# Redesigning a minibinder against a DUF4287 protein

The target is a DUF4287 domain-containing protein from a Chloroflexota bacterium.

Target sequence: MPTVEQGIKSQLRNIEKQYGRSMDELVTLVAKSGLTKHKEVVAMLKQRYGMTHGAAHRVSLVARDRVAPASQVPAAELAPGLQEAYKRLLETIDSMGDDIEHAQKKGYVSLRRRKQFAMLQPGARWINVGLILRQHQSRGRLEPAAKWNALFTHRVRVVVAAADVDHELEAWLRTAYDDAS

Starting binder: GEEELRRKEQALLAEMTPEQREEYKEEKAEWEANMRGAGQELTLELRDAFIKYMARVLALEKAEDAEDALQ

Predicted structure:
Amino acid sequence: MPTVEQGIKSQLRNIEKQYGRSMDELVTLVAKSGLTKHKEVVAMLKQRYGMTHGAAHRVSLVARDRVAPASQVPAAELAPGLQEAYKRLLETIDSMGDDIEHAQKKGYVSLRRRKQFAMLQPGARWINVGLILRQHQSRGRLEPAAKWNALFTHRVRVVVAAADVDHELEAWLRTAYDDAS
Amino acid sequence: GEEELRRKEQALLAEMTPEQREEYKEEKAEWEANMRGAGQELTLELRDAFIKYMARVLALEKAEDAEDALQ
């Protein structure tokens, strides 16, 4: 029996064939457009490439799922669950010492002692936690960061405070903090 | 089963504008044609996945509309 994953892959292959571009190319085109809203991406794909409504929907969501959110959402505008997670992250980090500088950048906050050890980038669907962990191998939730942000070794995606801001993430943050002394 | 999928789909359609319903109908027909053209059987699992996918699309559009209204 075909799986849901196999059905999605078939749809993606049909889109690639019909429009003569790989999904990687289409995702890149969406990213380069600078458009972050689903409706705007769909309209652009239909207008620029003559995509059907269904193909444009699928490409828009694939781009959204593959690329870390480029949209920068002020912490106060996050959905309530993400606001709670962001607040919990800051509380956890600030409890580690009184020597942490919060350097606000365009779309994220850099967390520094003598040097940068982490960053928090709120997005519409998750918060990206960038970490500098020189001795850790990537696995599970601890993703390599290079394709997302080359200044960091790892990324952890946080969606729900209770599930995602846990002892494991705290330990990683603690290690990054300690190493930045 | 079949009845649960029909109820899910009707609930989803009830949340749509007439324009969104027309787009849904076109997208569903295209999706079904794509699956059949690829030799895929339209199992209950695959059809449920399509409904969930369209619910996600609608949720994104509603969230964007709500955000725009606050601007």

All structures and binding outcomes here are computed predictions, not measurements.

## Step 1. Glutamate 27 to serine

Changing the binder's glutamate 27 to serine has no net effect on predicted binding. In helix 2, Glu27 packs against target Gly54 and His57 and hydrogen-bonds to the latter. Serine bonds to the Gly54 backbone instead, apparently an even trade. The starting design remains the parent, the best design so far.

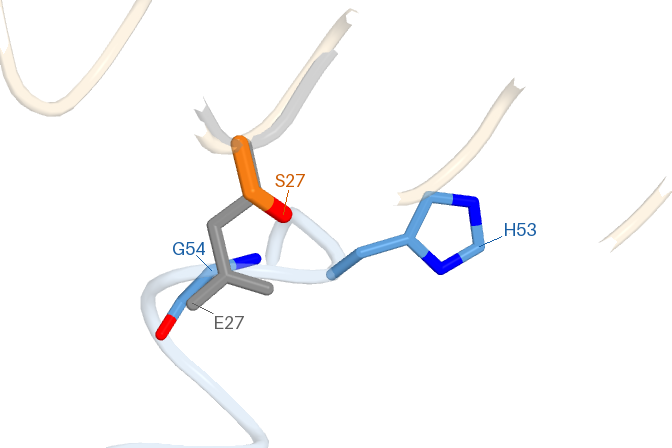
Glutamate 27 to serine near target His53 and Gly54, with the old side chain gray, the new one orange and target residues blue. Here and below, any dashes link polar atoms that lie close in one sampled model; the text goes by what most predictions agree on, which may be fewer bonds.

## Step 2. Glutamate 64 to glutamine

Substituting glutamine for glutamate 64 greatly weakens predicted binding. From helix 3, Glu64 lies against target Lys37 and His38 and hydrogen-bonds to the backbone of His38 and Lys39. The variant cannot be placed reliably and is dropped. Glutamine is similar in size but neutral, so this lysine-flanked site probably needs the negative charge.

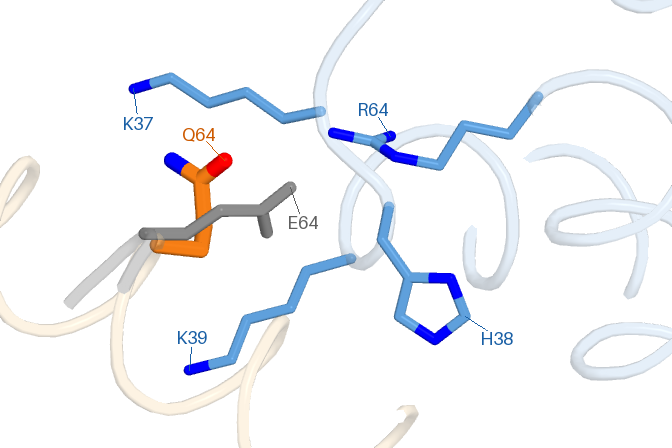
Glutamate 64 to glutamine, overlaid on the parent's pose near target Lys37, His38, Lys39 and Arg64.

## Step 3. Glutamate 30 to phenylalanine

Once glutamate 30 becomes phenylalanine, the binder is expected to grip more loosely than the parent. Glu30, in helix 2, touches and hydrogen-bonds to target Thr52. Phenylalanine cannot form that bond and may be too bulky, although the variant's pose is too uncertain to tell. Glu30 stays.

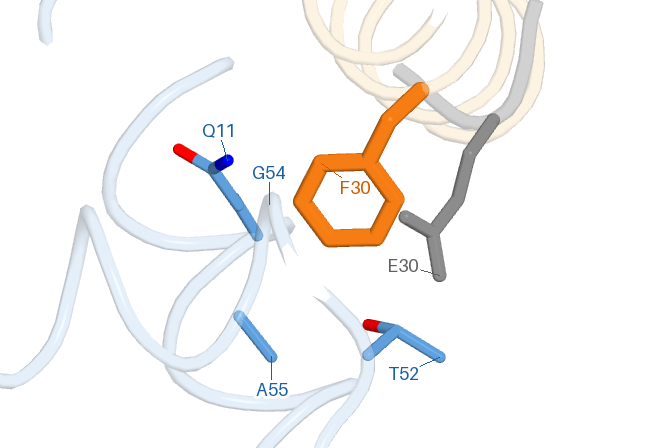
Glutamate 30 to phenylalanine near target Gln11, Thr52, Gly54 and Ala55.

## Step 4. Glutamine 40 to threonine

Upon changing glutamine 40 to threonine, the complex is predicted to form as readily as before. The loop residue Gln40 hydrogen-bonds to target Ser10, which the shorter threonine only grazes. Binder Leu46 meanwhile meets target Val4. The bond seems dispensable, and the parent stands.

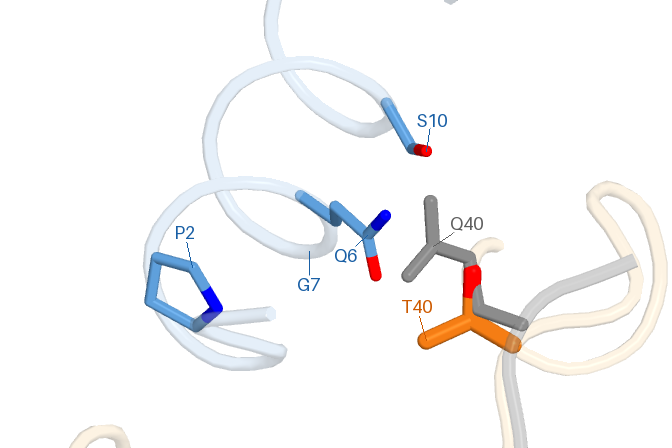
Glutamine 40 to threonine near target Pro2, Gln6, Gly7 and Ser10.

## Step 5. Glutamate 27 to lysine

Modelling glutamate 27 to lysine suggests much poorer binding, and no dependable pose emerges. Serine shows that the acid and its bond to target His57 are replaceable. The likelier problem is a long, positive side chain close to target Arg58. The substitution is discarded.

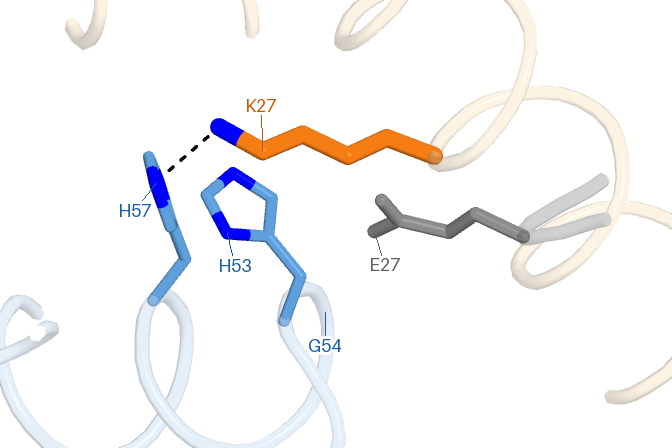
Glutamate 27 to lysine near target His53, Gly54 and His57.

## Step 6. Tyrosine 53 to methionine, leucine 60 to glutamine

With tyrosine 53 to methionine and leucine 60 to glutamine, predicted affinity probably sinks below the parent's. In helix 3, Tyr53 rests on target His57, Arg58 and Leu61, while Leu60 rests on target Arg64. The variant's placement is uncertain, and either substitution could have disturbed this packing. Neither is kept.

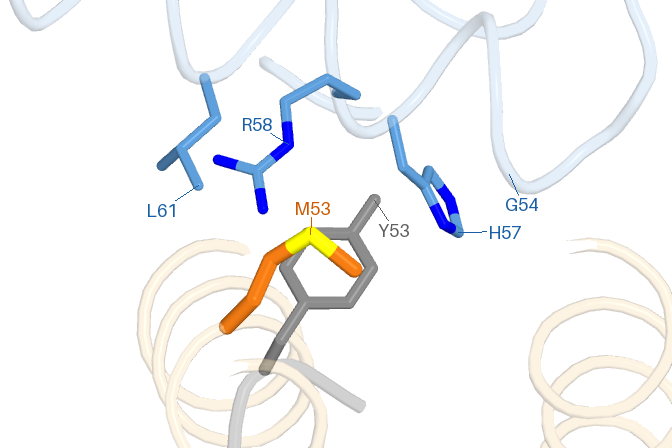
Tyrosine 53 to methionine near target Gly54, His57, Arg58 and Leu61.

## Step 7. Glutamate 30 to aspartate

Shortening glutamate 30 to aspartate brings no net change in predicted binding. Aspartate scarcely reaches target Thr52. Elsewhere, binder Asn34 gains a hydrogen bond to target Asn14, and Gln40 loses its bond. The Thr52 bond thus looks optional, pointing to bulk or lost charge as phenylalanine's problem. The parent is unchanged.

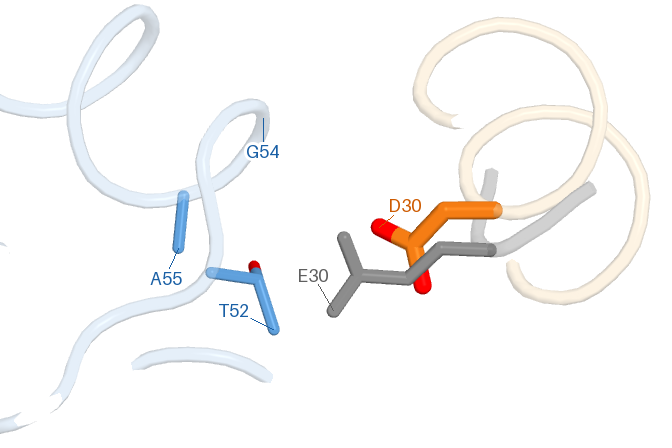
Glutamate 30 to aspartate near target Thr52, Gly54 and Ala55.

## Step 8. Glutamate 27 to lysine, tyrosine 53 to histidine

Combining glutamate 27 to lysine with tyrosine 53 to histidine sharply weakens predicted binding. Both original residues touch target His57, but the variant gives no trustworthy pose for comparison. Lys27 alone causes a large loss, so histidine cannot be judged. The pair is set aside.

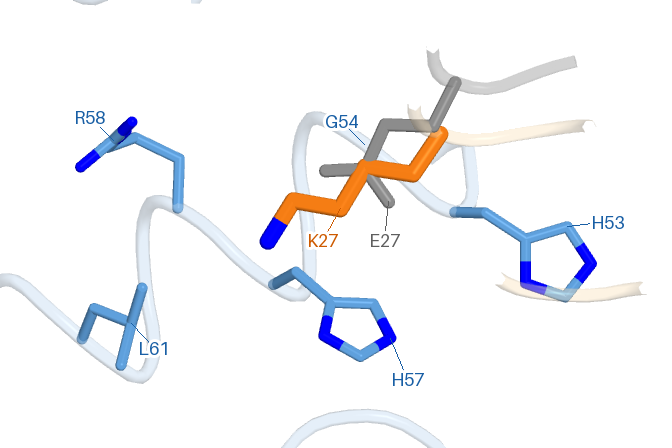
Glutamate 27 to lysine near target His53, Gly54, His57, Arg58 and Leu61.

## Step 9. Tyrosine 53 to phenylalanine

Once tyrosine 53 becomes phenylalanine, the binder is expected to grip far more tightly. The ring still packs on target His57, Arg58 and Leu61, though the hydrogen bond to the Arg58 backbone disappears, as does Gln40's bond to target Ser10. Burying a hydroxyl means stripping away its water, a cost that tyrosine's bond may not repay. This variant becomes the parent.

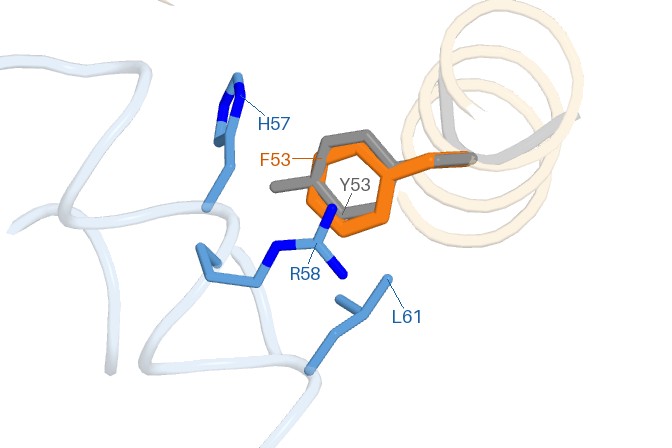
Tyrosine 53 to phenylalanine near target His57, Arg58 and Leu61.

## Step 10. Glutamate 27 to serine, glutamate 41 to proline

Upon changing glutamate 27 to serine and glutamate 41 to proline, the complex is predicted to form more readily. Ser27 again bonds to the target's Gly54 backbone. In the loop, Pro41 packs on target Pro2, whereas Glu41 has no lasting contact. Binder Trp31 settles against target Gly7 and Gln11, displacing Met35 from the latter in the contact pattern, and Asn34 bonds to target Asn14. Serine alone is neutral on the earlier parent, but proline is untested alone, so the gain belongs to the pair. Both are carried forward.

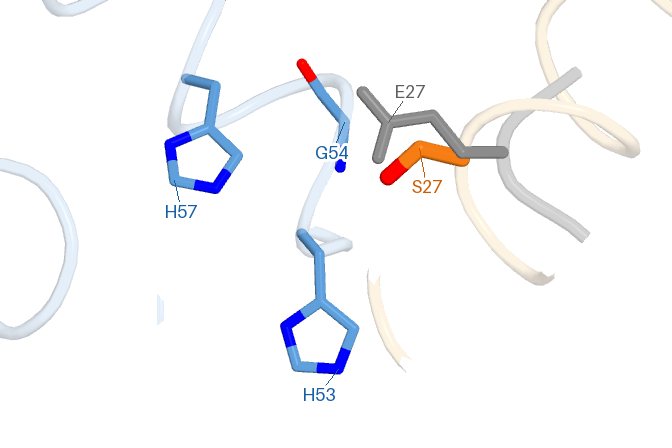
Glutamate 27 to serine near target His53, Gly54 and His57.

## Step 11. Proline 41 to glycine

Modelling proline 41 to glycine suggests unchanged binding. Glycine all but loses contact with target Pro2, so neither proline's packing nor its rigidity seems essential. Removing glutamate may be what counts here. The parent keeps Pro41.

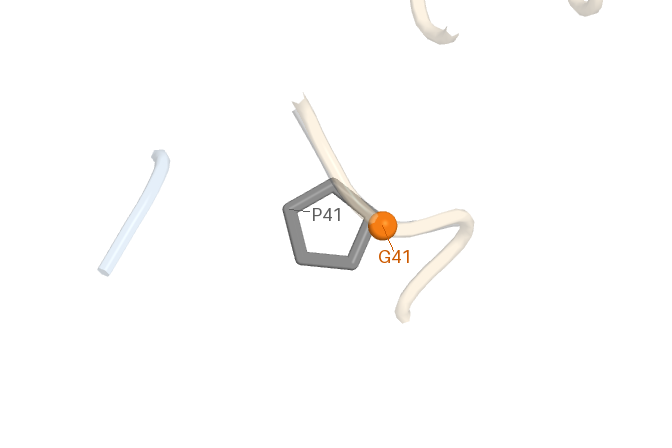
Proline 41 to glycine, with no target residue close enough to draw.

## Step 12. Glutamate 26 to aspartate, phenylalanine 53 to leucine

With glutamate 26 to aspartate and phenylalanine 53 to leucine, predicted affinity probably stays level. Asp26, in helix 2, loses glutamate's hydrogen bond to target His53. Leu53 holds target Arg58 and Leu61 but releases His57, which binder Met54 picks up. An aromatic ring therefore seems optional in this setting. Neither substitution is adopted.

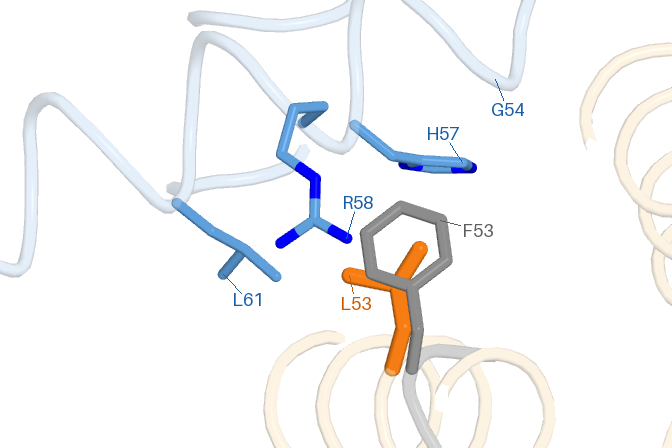
Phenylalanine 53 to leucine near target Gly54, His57, Arg58 and Leu61.

## Step 13. Tryptophan 31 to glutamine

Replacing tryptophan 31 with glutamine greatly impairs predicted binding. Trp31 reaches from helix 2 onto target Gly7 and Gln11, while glutamine makes no persistent contact. Binder Met35 also leaves Gly7. Glycine exposes a flat stretch of helix, which a broad ring probably covers better than a slim polar chain. Trp31 stays.

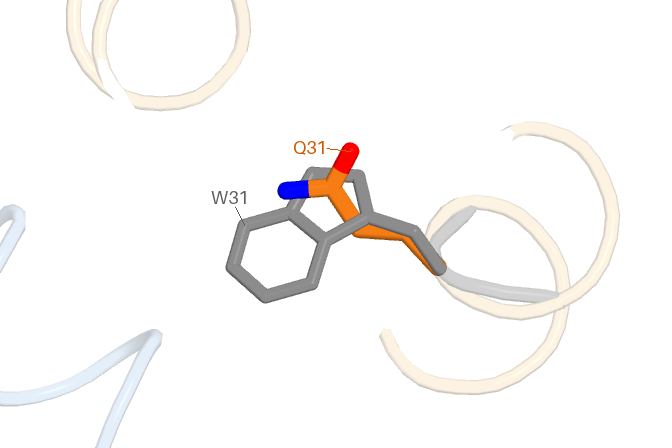
Tryptophan 31 to glutamine, with no target residue near enough to show.

## Step 14. Glutamate 30 to tryptophan

Changing glutamate 30 to tryptophan severely weakens predicted binding. The ring trades target Thr52 for Gln11, Ile15, Gly54 and Ala55, while binder Trp31 loses target Gly7 and Gln40 loses target Pro2. The added packing does not explain the decline. As with phenylalanine, crowding or lost charge may be responsible. The variant is rejected.

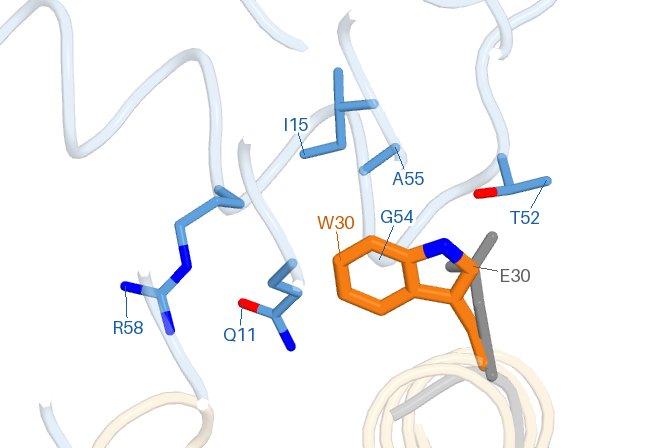
Glutamate 30 to tryptophan near target Gln11, Ile15, Thr52, Gly54 and Ala55.

## Step 15. Glutamine 40 to phenylalanine

Once glutamine 40 becomes phenylalanine, the binder is expected to grip more tightly. Gln40 touches target Pro2 and bonds to Ser10. Phenylalanine gives up the bond and spreads across Pro2, Gln6 and Gly7, while binder Trp31 gains target Ile8. Since threonine also sheds the bond but is neutral, the benefit probably comes from broader nonpolar packing. Phe40 is kept.

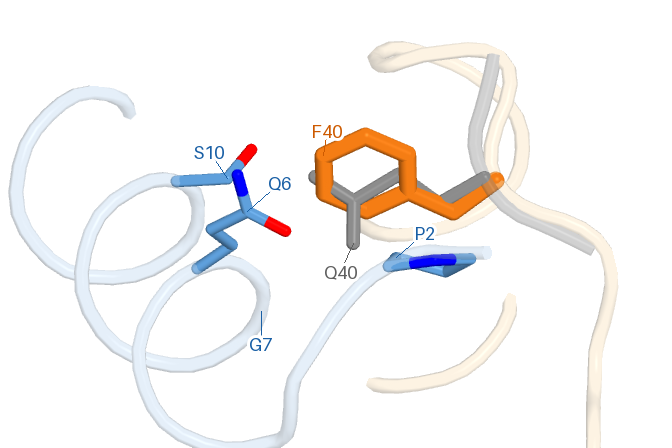
Glutamine 40 to phenylalanine near target Pro2, Gln6, Gly7 and Ser10.

## The resulting design

The best design carries Ser27, Phe40, Pro41 and Phe53. Its interface is confidently modelled, and its predicted binding far exceeds that of the start.

Final sequence: GEEELRRKEQALLAEMTPEQREEYKESKAEWEANMRGAGFPLTLELRDAFIKFMARVLALEKAEDAEDALQ

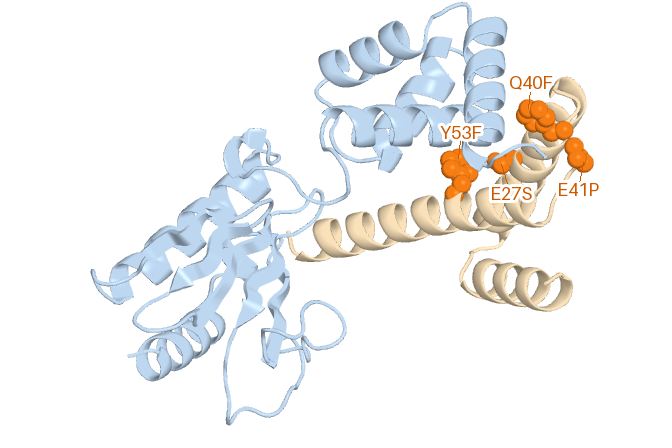
The final complex, with the target pale blue, the binder pale orange and side chains that differ from the start as orange spheres.

## What this target wants

The predictions favor nonpolar packing on two patches. Binder Trp31 and Phe40 cover the target's N-terminal surface around Gly7. Binder position 53, against target His57, Arg58 and Leu61, prefers phenylalanine to tyrosine and appears to tolerate leucine.

They also favor an acidic end to helix 3. Glu64 bonds to the target backbone and pairs with target Arg64, while Asp65 and Asp68 form salt bridges, not separately tested, with the neighboring target lysines.

Position 27 accepts serine or glutamate, position 30 either acid, and position 41 proline or glycine. The predictions argue against lysine at 27, aromatic bulk at 30, and glutamine at 31 or 64.